Side-chain changes in a minibinder against a Bacteroidota DUF5655 domain-containing protein

Target sequence: MDYIAENPRIAHFFAGKSDITKSLFNHFIAEYYKIGHLHLVPTKTMIALATTGDDGPRIAWVSQLGKNFVHVVFPFRQLYPDNLCFTKMGQVPGSNQYNHHFRMYNPEDVNAEVKKFMKLAYKELG

Starting binder, 64 residues: QRIVNLSEEEKKRLREEYIELEKKYGADSEQVKAFSAYFGPDGRLKSDGLSADELEELYLMADA

Folding the sequences together gives this model.
Amino acid sequence: MDYIAENPRIAHFFAGKSDITKSLFNHFIAEYYKIGHLHLVPTKTMIALATTGDDGPRIAWVSQLGKNFVHVVFPFRQLYPDNLCFTKMGQVPGSNQYNHHFRMYNPEDVNAEVKKFMKLAYKELG
Amino acid sequence: QRIVNLSEEEKKRLREEYIELEKKYGADSEQVKAFSAYFGPDGRLKSDGLSADELEELYLMADA
């Protein structure tokens, strides 16, 4: 499904982006919809994923649309250090929020480990 | 969306993140340009408060 076309409020983030990057975004969202329903919420600079509406809890952030990648951050409430899929994990200063960074270059990067964390974010943050 | 009023400690922390980001990536980087939009010419945040989304975006840009 073309979630960019279905969500015109986010279309401007994709101006000038490659078909590769658009396809990666659509694949990631399609995999997330297998877990549960999402709201794709445009913010000033990013796309927030929310579970209960535009004002609902943010379970993930599409923080960068690159030349040939999509960057996603999961704002977990604890560190999950035993993983292969996160390129970076860090605490937001003065908080119990731990940002876990996933960079997707291929559809196959959304593997069983990533899907586990996508489900965890939906359940724990949603 | 509700505005989160920032404490003086939080404002100081965000300014420190901005300084470190500029040092690391340079003033012309996309990360620094996006972050700098929240700061006035005196180096202070333009507002005493931010929406929850705006605050999250700032920390995501700093963490990039």

The site comprised target strands bearing W61, V73, K88, N99 and H101, and loops bearing T43 to M46, R58, V92, P93 and Q97. The binder met it mainly through helix 3, with L60 against target M46, W61 and V73 and acidic side chains making polar contacts around it.

All structures and binding effects here were predicted computationally and are not experimental findings. Residues belong to the binder unless assigned to the target. Each design was built on the current lead, initially the starting binder, and changes were retained only where stated.

Design 1. L was changed to F at position 60 and D to V at position 63. L60 had rested on target M46, W61 and V73, while D63 had formed a salt bridge with target K88 and a hydrogen bond with target H101. Predicted affinity stood below that of the current lead. F60 additionally reached target N99, and V63 met target P93 but lost both polar side-chain interactions. That loss or the bulkier ring may have been responsible.

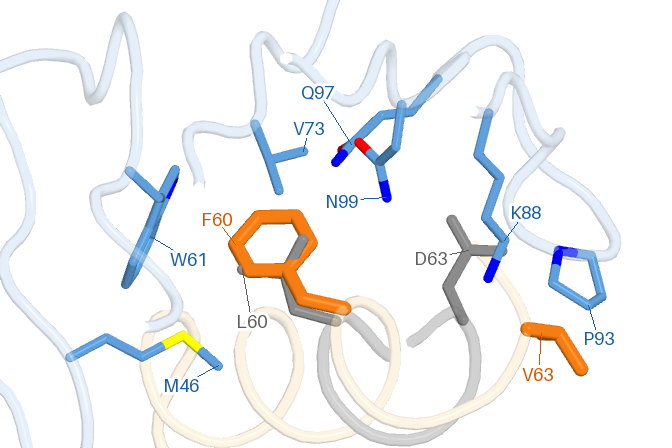
L to F at position 60 and D to V at position 63 near target M46, W61, V73 and K88, with old side chains gray, new ones orange and target residues blue. Each close-up shows one of several predicted models, with close polar atoms joined by dashes; the text goes by what most predictions agree on, which may be fewer bonds.

Design 2. D was changed to S at position 53 and L to A at position 60. D53 had contacted target T43 and W61 and paired with target R58; L60 had covered the hydrophobic patch. The binder plausibly bound far worse, according to the prediction. It could not be placed reliably on the target, so no contacts explained the result, though shortening both side chains probably removed important anchors.

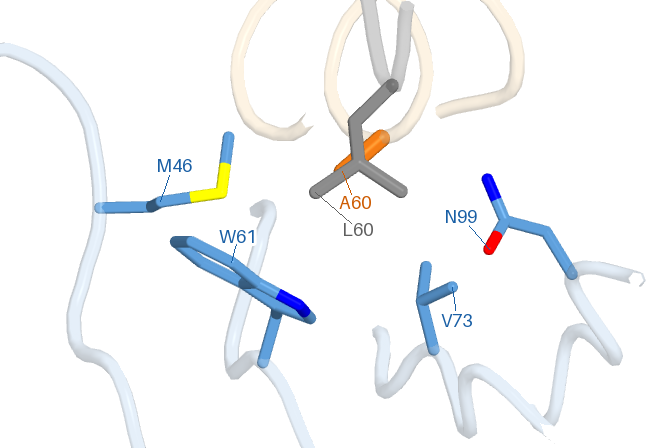
L to A at position 60, with target M46, W61, V73 and N99.

Design 3. E was changed to R at position 54, a helix 3 residue without a persistent target contact. Relative to the current lead, this lowered predicted affinity. R54 lay against target K44, suggesting repulsion between the positive charges.

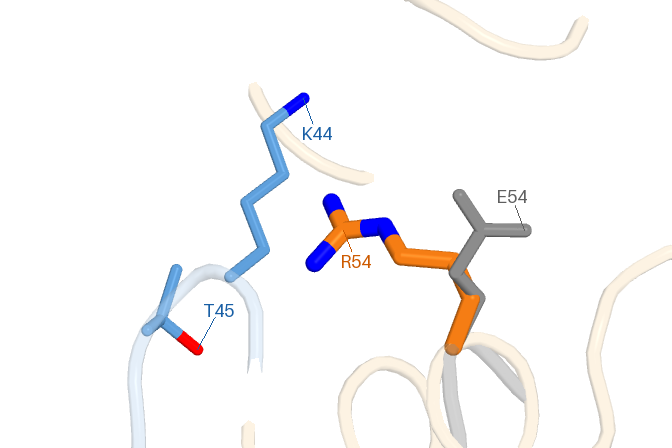
E to R at position 54, with target K44 and T45.

Design 4. Y was changed to F at position 38 in helix 2, and A to M at position 64, the C-terminus. The old residues had only grazed target K44 and K88, respectively. The pair was predicted to enhance affinity and was carried forward. F38 settled against target K44, M64 reached target Q64, and M61 gained contact with target T45. Closer packing probably helped, although neither change was tested alone.

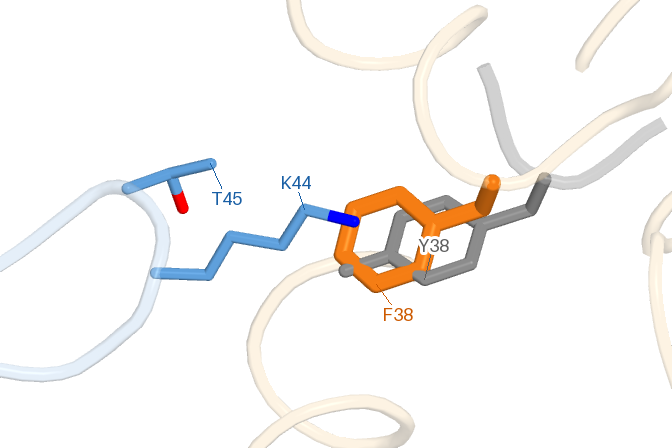
Y to F at position 38, with target K44 and T45.

Design 5. L was changed to I at position 60, which had contacted target M46, W61 and V73. Engagement was expected to be enhanced, and this design became the current lead. I60 kept the same partners, while M61 gained target M46 and M64 gained target H71. Branching nearer the backbone may have seated the helix better on the patch.

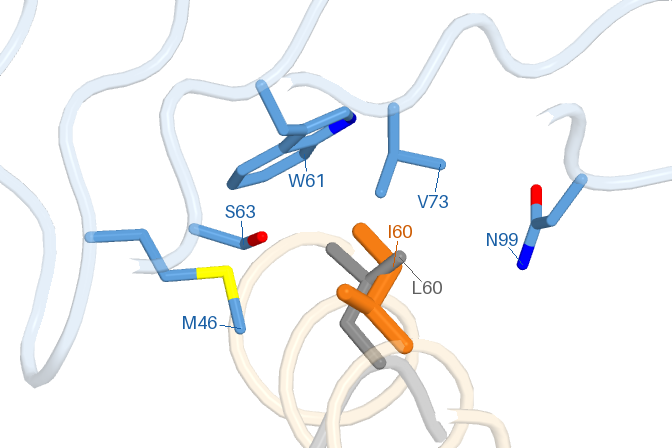
L to I at position 60, with target M46, W61 and V73.

Design 6. R was changed to E at position 13 in helix 1, and D to Y at position 63. R13 had leaned on target P93, and D63 had bonded to target K88 and H101. Computed affinity fell. E13 scarcely reached target P93. Y63 met that proline and kept the backbone hydrogen bond to target K88 but lost the aspartate's side-chain bonds, and M64 left target H71. Either change could have been costly.

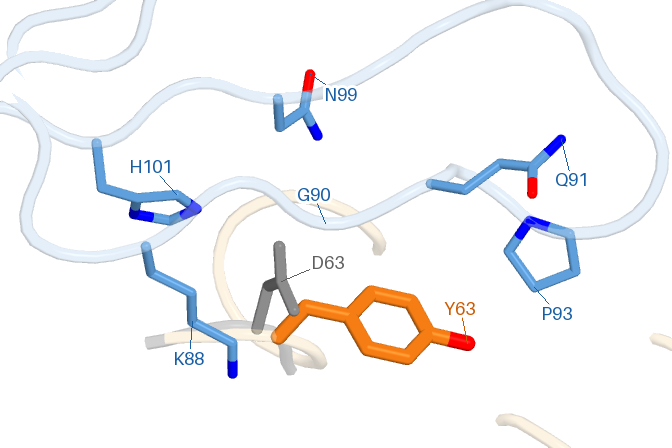
D to Y at position 63, with target K88, P93 and H101.

Design 7. Q was changed to S at position 31 in helix 2, and E to D at position 54. The old residues had brushed target Q64 and K44, respectively. Modelled affinity stood below that of the current lead. D54 gained a salt bridge with target K44, but S31 made no lasting contact and D63 lost its bridge to target K88. These mixed shifts did not clearly explain the decline.

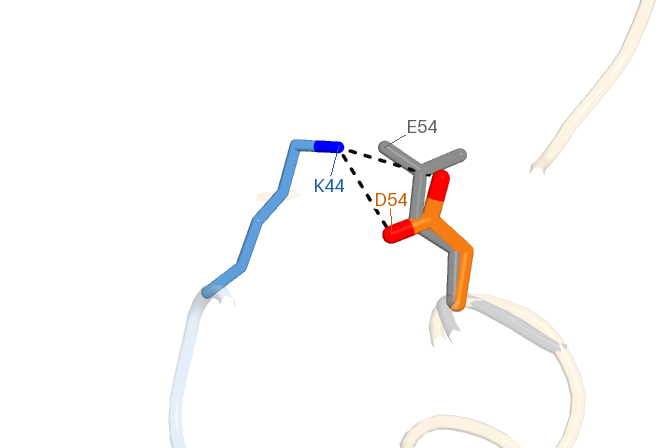
E to D at position 54, with target K44.

Design 8. N was changed to L at position 5 and E to Q at position 56. N5, in a loop, had no stable target partner; E56 had lain against target W61 and hydrogen-bonded to target Q97. The prediction suggested better binding, and both changes were kept. L5 remained out of contact, whereas Q56 added a hydrogen bond to target N99, although the salt bridge from D63 to target K88 was lost. An amide, able to donate as well as accept hydrogen bonds, may have suited the neighboring target amides.

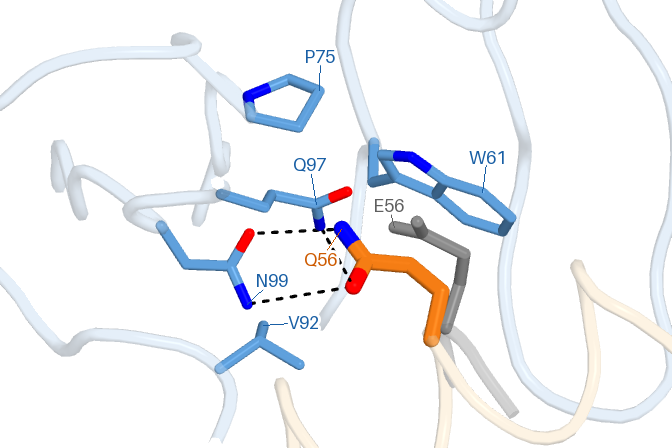
E to Q at position 56, with target W61, Q97 and N99.

Design 9. Y was changed to R at position 59, where the ring had covered target V92 and P93. Against the current lead, this lowered computed affinity. R59 retained only target V92, and Q56 lost its bond to target N99. D63 gained polar contacts, but these apparently did not compensate for removing an aromatic face from the proline.

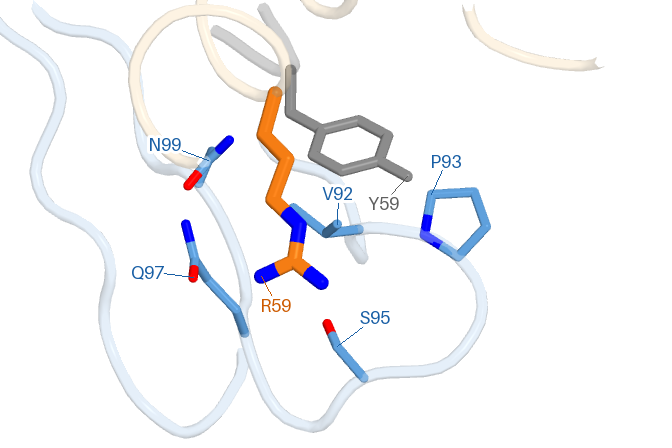
Y to R at position 59, with target V92 and P93.

Design 10. Q was changed to K at position 31 and Q to E at position 56. Q31 had skimmed target Q64; Q56 had contacted target W61 and bonded to target Q97 and N99. The pair was predicted to reduce affinity. K31 found no steady partner and E56 lost the bond to target N99, though M64 gained target S63. This agreed with design 8 in suggesting a preference for the amide, again without isolating it.

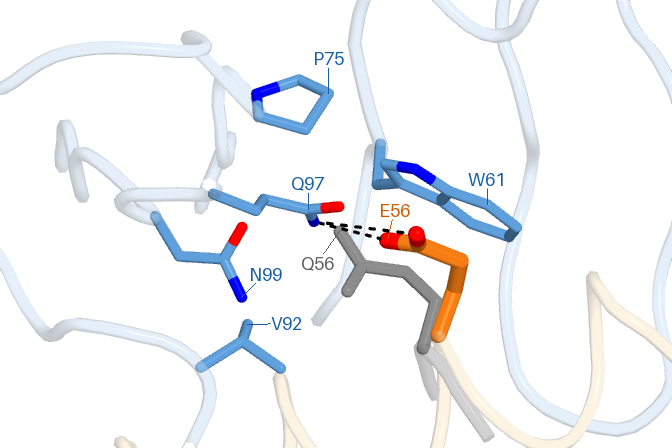
Q to E at position 56, with target W61, Q97 and N99.

Design 11. F was changed to E at position 38 and E to W at position 57. F38 had rested on target K44 and T45, and E57 had hydrogen-bonded to target T43 and T45 and the backbone of target K44 and T45. Engagement was expected to be severely impaired. E38 formed a salt bridge with target K44, while W57 lay against target T45, M46 and S63 without the glutamate's hydrogen bonds. The large indole may have fitted this loop poorly, and losing the ring at position 38 may also have mattered.

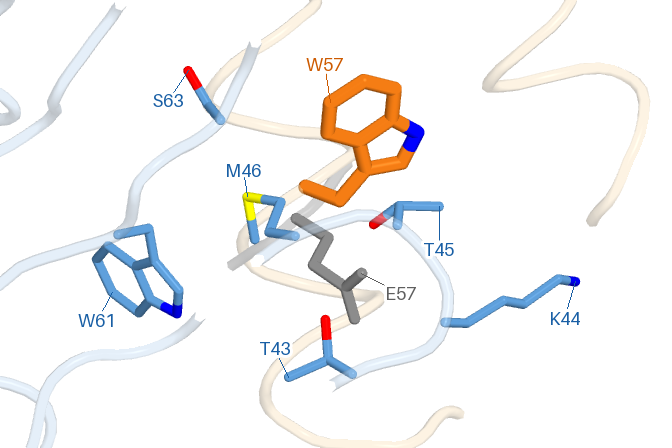
E to W at position 57, with target T43 to M46 and S63.

Design 12. D was changed to M at position 53 and M to F at position 64. D53 had paired with target R58, and M64 had contacted target Q64 and H71. Predicted affinity fell sharply. M53 stayed against target T43 and W61 without the salt bridge, while F64 moved to target P93 and made backbone hydrogen bonds to target N99 and H101. The lost charge pair or the altered seating could have contributed.

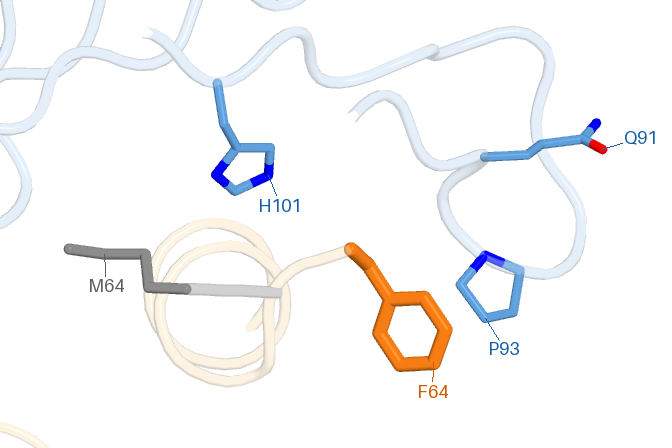
M to F at position 64, with target Q91, P93 and H101 and the old binder overlaid on the new pose.

Design 13. Q was changed to Y at position 56 and D to N at position 63. Q56 had bonded to target Q97 and N99, and D63 had contacted target K88. Computed affinity stood below that of the current lead. N63 preserved its contacts, while Y56 spread over target R58, W61, P75 and Q97 without hydrogen bonding, and M64 left target Q64 and H71. The broader packing apparently did not offset these losses.

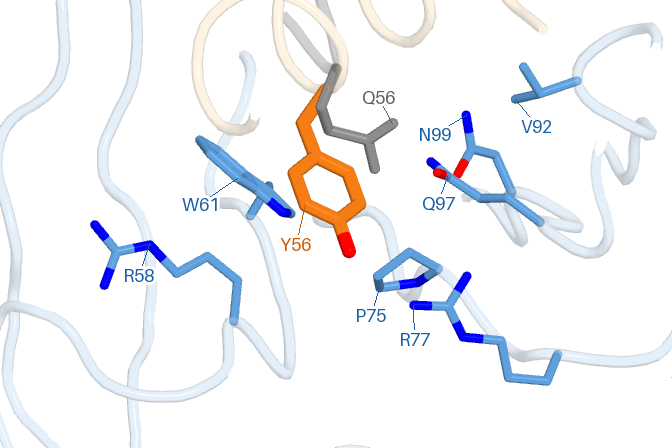
Q to Y at position 56, with target R58, W61, P75 and Q97.

Design 14. E was changed to L at position 54 and D to I at position 63. In the current lead, E54 had formed a salt bridge with target K44, and D63 had lain against target K88. The binder plausibly bound about as well, by prediction, and neither change was kept. L54 rested on target K44, I63 retained only the backbone bond to target K88, and M64 shifted to target K88 and H101. Gains and losses may have balanced.

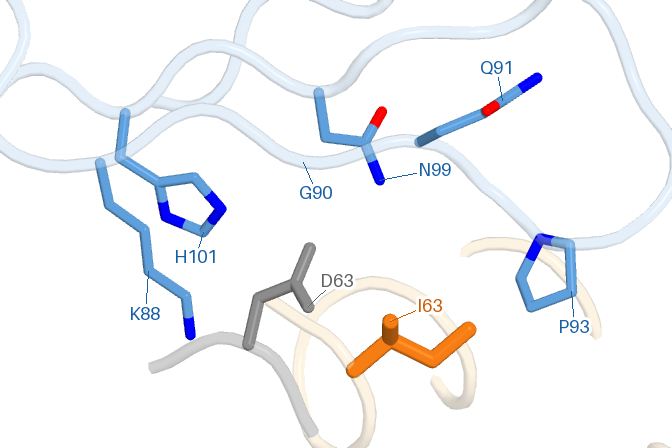
D to I at position 63, with target K88, N99 and H101.

Design 15. S was changed to T at position 51, a loop residue without lasting target contact, and M to L at position 61, which had touched target M46. Relative to the current lead, this raised predicted affinity, and both changes were retained. T51 stayed out of contact, while L61 spanned target T45 and M46. Leucine may have fitted that loop better, although an indirect effect of T51 could not be excluded.

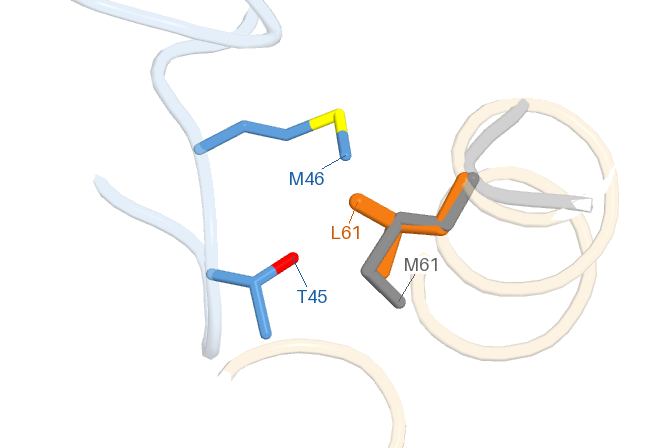
M to L at position 61, with target T45 and M46.

Design 16. Q was changed to V at position 31, then without a steady partner, and D to Q at position 63, which had contacted target K88. The pair was computed to enhance affinity and was carried forward. V31 only grazed target Q64. Q63 kept the contacts with target K88 and hydrogen-bonded to target N99 and H101 and the backbone of target G90 and Q91, while Q56 lost its bond to target N99. Glutamine's reach and polarity offered a likely explanation, though the changes were not separated.

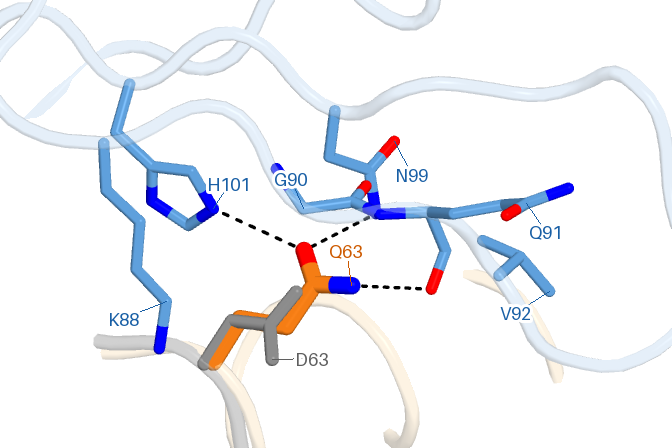
D to Q at position 63, with target K88, G90, Q91, N99 and H101.

Design 17. E was changed to M at position 57 and I to V at position 60. E57 had hydrogen-bonded to target T43 to T45, and I60 had contacted target M46, W61 and V73. Engagement was expected to be roughly preserved, and the current lead stayed. M57 lay along target T43 to M46 and V60 lost target W61, while E30 and Q56 gained hydrogen bonds to target Q64 and N99, respectively. These bonds and methionine's flexible packing may have offset the losses.

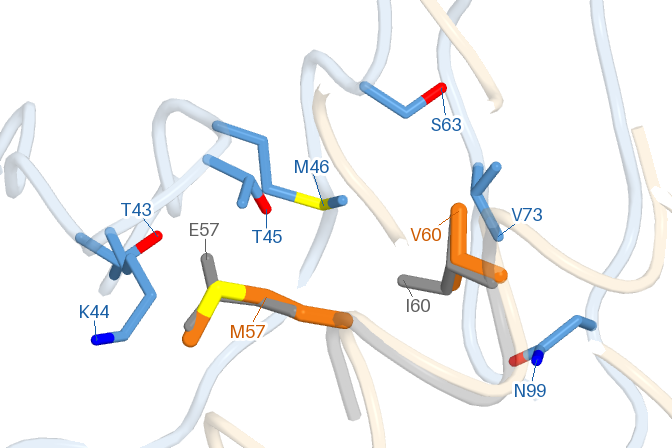
E to M at position 57 and I to V at position 60, with target T43 to M46 and V73.

Design 16 was the best overall, with a confidently modelled interface and far better predicted binding than the starting binder. It carried the new residues L5, V31, F38, T51, Q56, I60, L61, Q63 and M64.

Final sequence: QRIVLLSEEEKKRLREEYIELEKKYGADSEVVKAFSAFFGPDGRLKSDGLTADELQELYILAQM

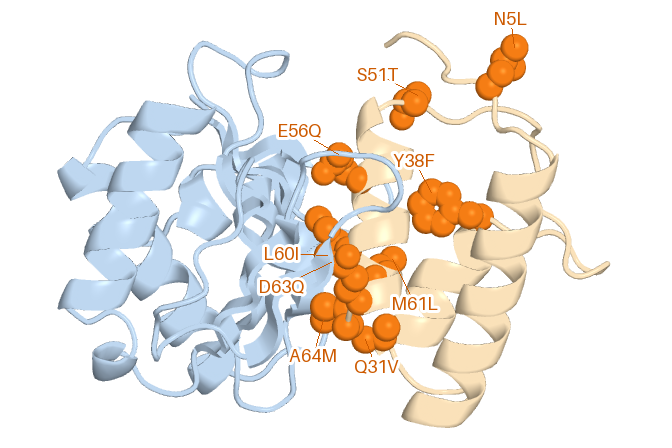
The final complex, with the target pale blue, the binder pale orange and side chains differing from the start as orange spheres.

The predictions favored a helix with a hydrophobic center and polar flanks. Single changes supported isoleucine over leucine at position 60, on target M46, W61 and V73, and tyrosine over arginine at position 59, on target V92 and P93. Paired changes suggested nonpolar F38 and L61 against the target K44 to M46 loop, M64 against target Q64 and H71, and glutamines at positions 56 and 63 for the polar surface around target Q97, N99 and H101. Aspartate appeared worth keeping at position 53, opposite target R58, since both designs replacing it fared far worse. Position 57 accommodated hydrogen-bonding glutamate or, alongside V60, methionine. The predictions disfavored arginine at position 54 beside target K44, as well as every design introducing an aromatic ring at position 56, 57, 60, 63 or 64, although each such ring came with a second change.